Designing a nanobody against a Tat pathway signal sequence domain protein

An aspartate sits among hydrophobic residues on a strand of this target, a bacterial Tat pathway signal sequence domain protein, and pairs with a lysine of the starting nanobody. All structures and binding outcomes here are predictions from a modelled interface, not measurements.

Target: MAQDKPAAESAPKEAIDIELNKLEPGNNGCRAFMVMHNGTARTYSNLQLDLVVFDPKGIIVDQLAVDMAPLSAGKTMVKVFEIAGHDCGNFGRVLLNDVLTCKAGDAAVEHCIDLLVPTSRAPIGFIK

Starting nanobody: QVQLVESGGGLVQAGGSLRLSCAASGRTDIILKMGWFRQAPGKERDIVAAIILKFDVTYYADSVKGRFTISRDNAKNTVYLQMNSLKPEDTAVYYCNAYLPSKDYSGGFDSWGQGTQVTVSS

Here is the predicted structure of the unmutated complex.
Amino acid sequence: MAQDKPAAESAPKEAIDIELNKLEPGNNGCRAFMVMHNGTARTYSNLQLDLVVFDPKGIIVDQLAVDMAPLSAGKTMVKVFEIAGHDCGNFGRVLLNDVLTCKAGDAAVEHCIDLLVPTSRAPIGFIK
Amino acid sequence: QVQLVESGGGLVQAGGSLRLSCAASGRTDIILKMGWFRQAPGKERDIVAAIILKFDVTYYADSVKGRFTISRDNAKNTVYLQMNSLKPEDTAVYYCNAYLPSKDYSGGFDSWGQGTQVTVSS
Repeated sequence: MAQDKPAAESAPKEAIDIELNKLEPGNNGCRAFMVMHNGTARTYSNLQLDLVVFDPKGIIVDQLAVDMAPLSAGKTMVKVFEIAGHDCGNFGRVLLNDVLTCKAGDAAVEHCIDLLVPTSRAPIGFIK
Repeated sequence: QVQLVESGGGLVQAGGSLRLSCAASGRTDIILKMGWFRQAPGKERDIVAAIILKFDVTYYADSVKGRFTISRDNAKNTVYLQMNSLKPEDTAVYYCNAYLPSKDYSGGFDSWGQGTQVTVSS
């Protein structure tokens, strides 16, 4: 009797979307707002990202580690962090360089970098 | 588990120079950045200089550009801060910092030395 939605709507690719949503001046640098959506069936207890930041000329100006966990299956969340010592205008793009730690419960998860899909609404790019 | 030991602080006249050293030991292979922060009485701890170890990229606060130089010796796991043309406003406790990914899978974190006093007299 009940009809389910078509499989195309209910079976997206396994992906963790990560959007650089906004940059704004902070107290001691540039505050970054990341919006994440966990489109996988796993709940992550750790998802530590290695981020490399470039200036507008493409020269590396910073590197930081940011943990996006805990991140429940199906959840959308916002992570706010500061890129210390820099004005936001000094950035040209952000690179998702690597995943340093990826765990679901106590178990390590392999190849998490392949699940992450960076995008940007900010004036700078967010690439992999 | 990273341990940081600073040395080289002291009293110096304005216009003088000092060189700070910070030796790192323990899990030094996972350190992403090293640097120096300073804290004057009644003030927040502020970044002075940093170096991104993998890329050999340096950063300086505006207040020290042209006067201070950060450098490193990978063989000794040591970073240095050469401080030239010192001013009384440089007076502070200087802390060595190492930025690491967490061993227990939390986010990145800062490890700190005990600090070394730099006093610049007029």

Numbering runs sequentially along each chain, without an antibody scheme. The pair is target D62 and binder K33. Every mutation is in the binder, and each step is compared with the baseline, the best design so far.

1. In L32E+F55L+Y105R, L32 (CDR1) starts out grazing target Q63 and A65, F55 (CDR2) against V52 and I60, and Y105 (CDR3) against N46 and T101. Do these mutations weaken or strengthen the predicted grip? They weaken it greatly. No reliable pose emerges, so the cause cannot be traced.

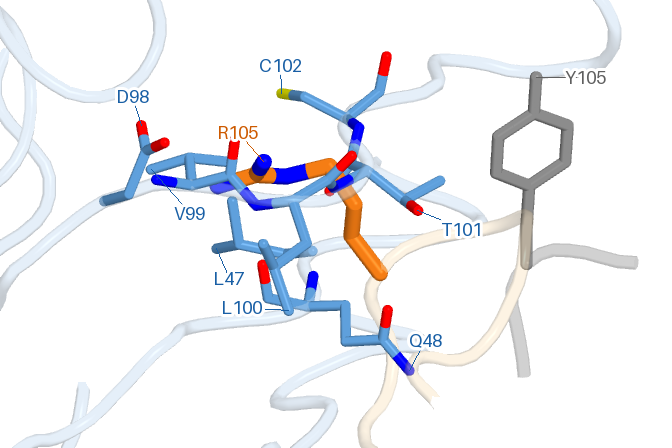
Y105R, overlaid on the earlier pose near target Q48, L100 and T101, with the old side chain gray, the new one orange and target residues blue. Each close-up shows one of several predicted models, with close polar atoms joined by dashes; the text goes by what most predictions agree on, which may be fewer bonds.

2. F55Y+D104K+G107D changes the ring on target V52 and I60, an aspartate brushing N46, and a CDR3 glycine whose backbone bonds to Q48. Is predicted binding worse? No, it is better, and this becomes the baseline. Y55 keeps the ring's contacts, while K104 only skims the target. D107 lies against V66, hydrogen-bonds to the D67 backbone and forms a salt bridge with K79. That charge pairing plausibly helps, though no mutation is tested alone.

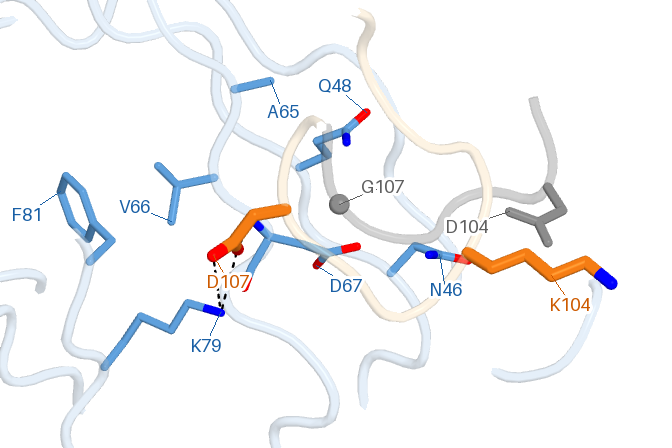
G107D and D104K near target N46, V66, D67 and K79.

3. Y55R+Y105H replaces the tyrosines touching target V52 and I60, and S45, respectively. If only predicted gains count, does it qualify? No, binding falls sharply. R55 trades its hydrophobic contacts for a hydrogen bond to N97, and H105 makes only glancing contact. Lost packing is a likely cause.

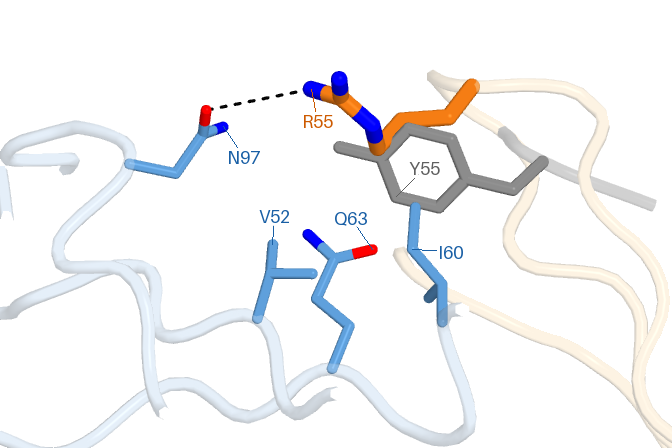
Y55R near target V52, I60 and N97.

4. Y55K alone changes the ring resting on target V52 and I60. Does it make a weaker predicted binder? Yes, much weaker. K55 hardly reaches V52 and N97. A flexible, charged side chain appears to be a poor cover for this hydrophobic patch.

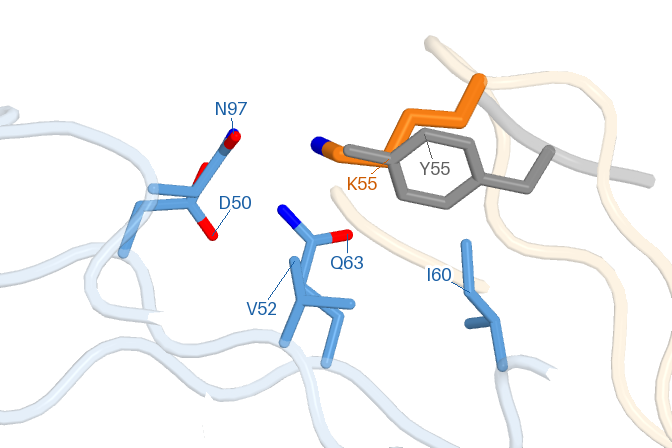
Y55K near target V52, I60 and N97.

5. L32G+Y59L+D107R alters the contact with target Q63, a CDR2 tyrosine touching H86 and bonding to the G85 backbone, and the partner of K79. Which way does the predicted grip move? It weakens. The pose shifts, G32 and R107 find no stable partner, and L59 keeps only H86. An arginine facing target K79 may be repelled, but the losses cannot be separated.

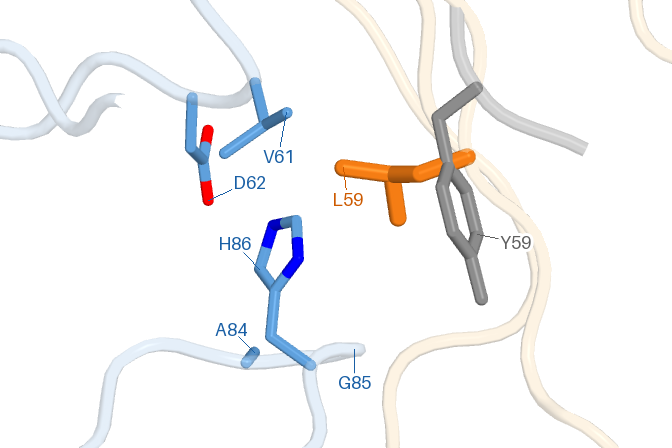
Y59L near target G85 and H86.

6. L32Y changes a CDR1 leucine resting on target Q63. Does the model rate it below the baseline? No, it is predicted to bind better and is carried forward. Y32 spreads across Q63, L64 and A65 and hydrogen-bonds to D50, while binder P101 regains target L100. The ring likely fills space the leucine leaves open, with its hydroxyl reaching the carboxylate.

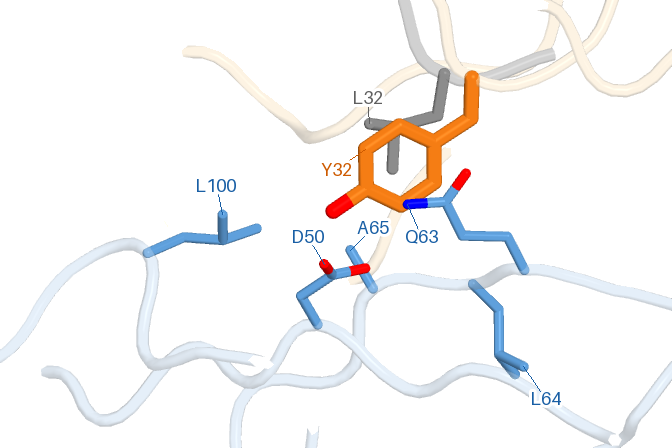
L32Y near target D50, Q63, L64 and A65.

7. Y55L puts an aliphatic side chain where the ring meets target V52 and I60. Does it earn a place by improving predicted binding? No, binding drops steeply. L55 still touches both and adds Q63, although binder P101 loses L100. The local contacts do not explain so large a drop; the patch may need a broad, flat ring.

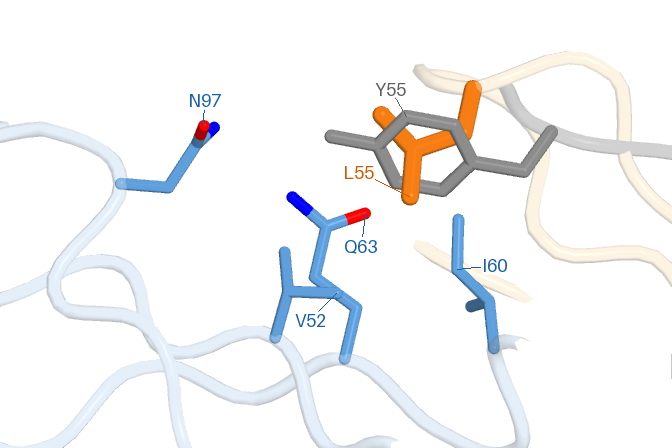
Y55L near target V52, I60 and Q63.

8. Y55L+G108E combines that swap over target V52 and I60 with a change to the CDR3 glycine that bonds backbone to backbone with A65. Is the predicted binder weaker? Yes, by a wide margin. L55 makes the same contacts as in step 7, E108 has no lasting contact, and the pose moves. Since Y55L is costly alone, the share due to G108E is unclear.

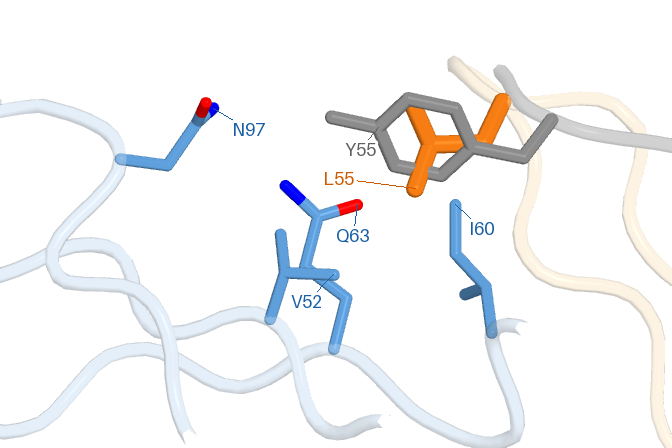
Y55L in the double mutant, near target V52, I60 and Q63.

9. P101S+Y105A shrinks two CDR3 residues: the proline on target A65 and L100, and the tyrosine on target N46 and K103, whose backbone also bonds to N46. Does the modelled grip tighten or loosen? It loosens. S101 only skims the surface, and the A105 backbone bonds to Q48 instead. Losing the proline's packing and stiffness may contribute.

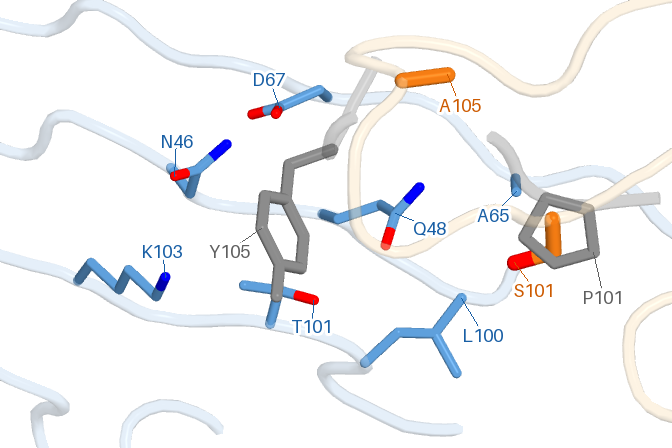
P101S and Y105A near target N46, Q48, A65 and L100.

10. Y32F+G108Y removes the hydroxyl bonded to target D50 and enlarges the glycine paired with A65. Is this a worse predicted binder than the baseline? Yes, far worse. F32 packs widely but cannot make the D50 bond. Y108 holds no contact, and binder S106 loses its bond to Q48. Either the missing hydroxyl or a crowded CDR3 could be responsible.

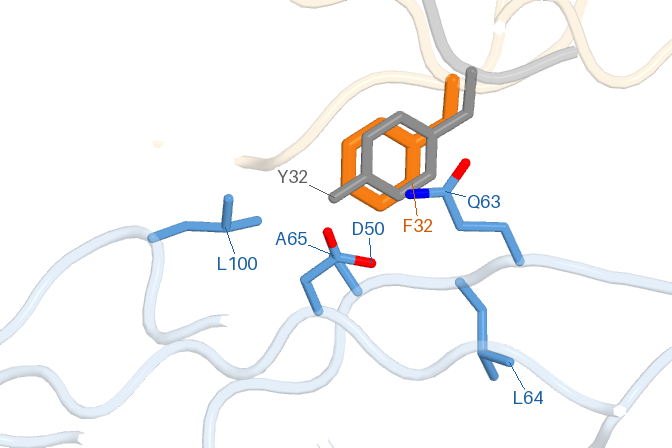
Y32F near target D50, Q63, L64 and A65.

11. Y32N+S106G+D107G changes the ring at target D50, a CDR3 serine whose backbone bonds to Q48, and the aspartate at K79. Is there a predicted gain worth keeping? No, there is a large loss. N32 touches only A65, both glycines make faint contact, and the shifted pose pulls binder Y55 and V57 off I60. Several anchors disappear together, which probably explains the size.

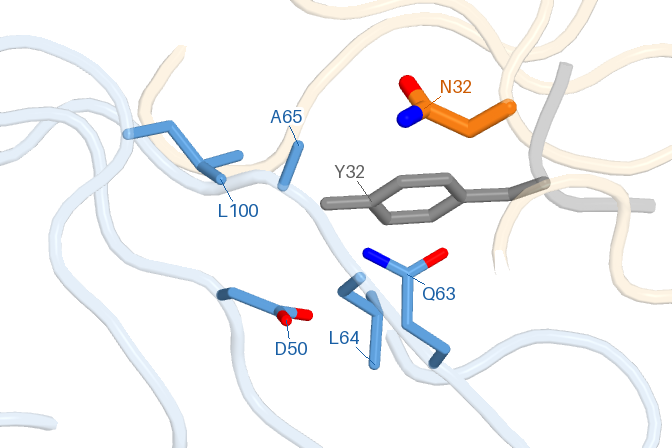
Y32N near target D50, Q63 and A65.

12. V57Y+D107F+G108Y puts rings in place of a CDR2 valine on target I60 and the residues bonded to D67, K79 and A65. Does predicted binding suffer? Yes, severely. The model finds no trustworthy pose. Crowding is plausible, but there are no contacts to confirm it.

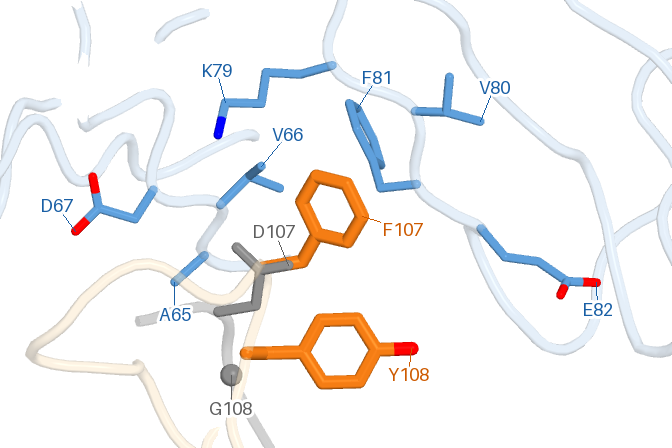
D107F and G108Y near target A65, D67 and K79.

13. V57I+Y105E enlarges the valine on target I60 and replaces the tyrosine on target N46 and K103. Is the expected grip stronger or weaker? Much weaker. I57 keeps I60, but its neighbour Y55 loses both V52 and I60, and E105 merely brushes N46 and D67. The isoleucine may displace the ring, or the glutamate may be repelled by D67.

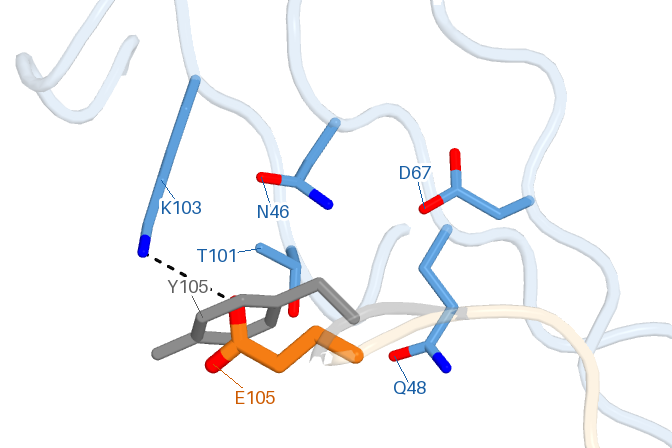
Y105E near target N46, D67 and K103.

14. Y32L+D107G returns the partners of target D50 and K79 to their starting residues. Does it fall behind the baseline in predicted binding? Yes, far behind. Both replacements make only light contact, and the D50 bond and K79 salt bridge vanish. This agrees with step 6 on Y32 and is consistent with a role for D107.

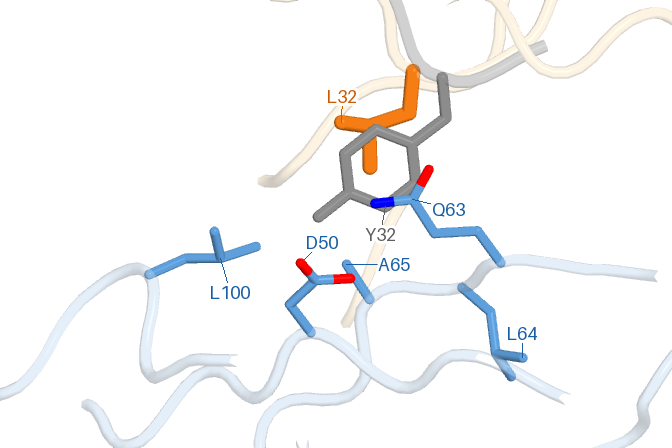
Y32L near target D50, Q63 and A65.

15. Y32D+I52T+G108S makes polar substitutions at the ring bonded to target D50, a CDR2 isoleucine on D62, and the glycine at A65. Does it count as a predicted improvement? No, it is far worse, with no dependable pose. An aspartate near D50 could be repelled, but that remains a guess.

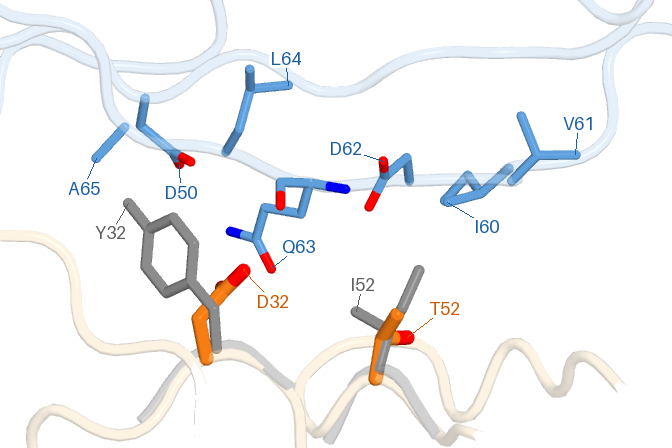
Y32D and I52T, overlaid on the earlier pose near target D50, D62 and A65.

16. K103L+Y105G replaces the binder's K103, a CDR3 lysine with no stable contact, and the tyrosine on target N46 and K103. Is the result a weaker predicted binder? No, a stronger one, and it becomes the baseline. L103 stays clear of the target, and G105 keeps the backbone bond to N46. The contacts do not explain the gain; the loop may simply settle more easily.

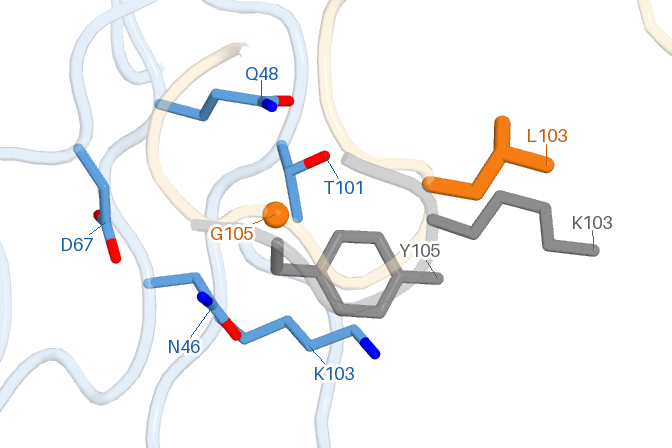
K103L and Y105G near target N46, Q48 and K103.

17. Y32I+Y99K+D107G changes the partners of target D50 and K79, plus a CDR3 tyrosine that touches L64 and bonds to the A65 backbone. Does the predicted grip grow or fade? It fades markedly. I32 retains Q63 and A65, but K99 and G107 lose hold. The pose shifts and CDR3 backbone bonds to N46, Q48 and A65 disappear, suggesting that side-chain anchors keep the loop in register.

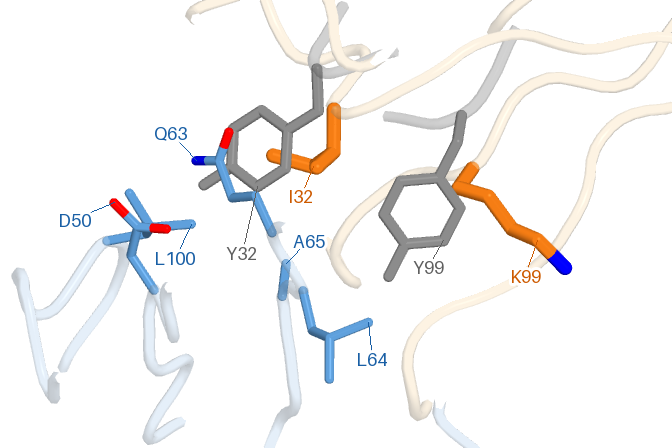
Y32I and Y99K near target D50, L64 and A65.

The best design comes from step 16 and carries L32Y+F55Y+K103L+D104K+Y105G+G107D. It is predicted to bind far better than the start, with a confidently modelled interface.

Best design: QVQLVESGGGLVQAGGSLRLSCAASGRTDIIYKMGWFRQAPGKERDIVAAIILKYDVTYYADSVKGRFTISRDNAKNTVYLQMNSLKPEDTAVYYCNAYLPSLKGSDGFDSWGQGTQVTVSS

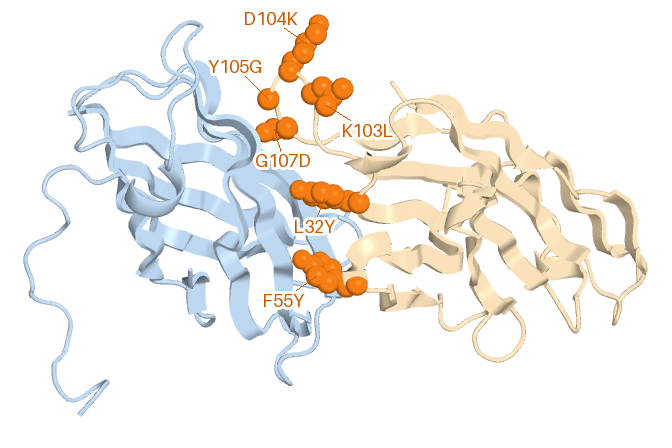
The whole final complex, with the target pale blue, the binder pale orange and side chains that differ from the start as orange spheres.

For this target, the predictions favor two aromatic anchors. Tyrosine at binder position 32 covers target Q63 to A65 and bonds to D50. A ring at 55 covers V52 and I60, where both leucine and lysine fare badly on their own. Complementary charges accompany them: binder K33, never varied, meets target D62, and binder D107 meets target K79.

Binder I52, V57, Y99 and P101 supply further packing. CDR3 makes backbone hydrogen bonds from S102 and S106 to target Q48, from G105 to N46, and from G108 to A65, so position 105 needs no ring.

The predictions argue against charged residues at 55 and against giving up Y32. Replacing D107 or G108, or putting a charge at 105, also looks unfavorable, although these mutations appear only in combination with others.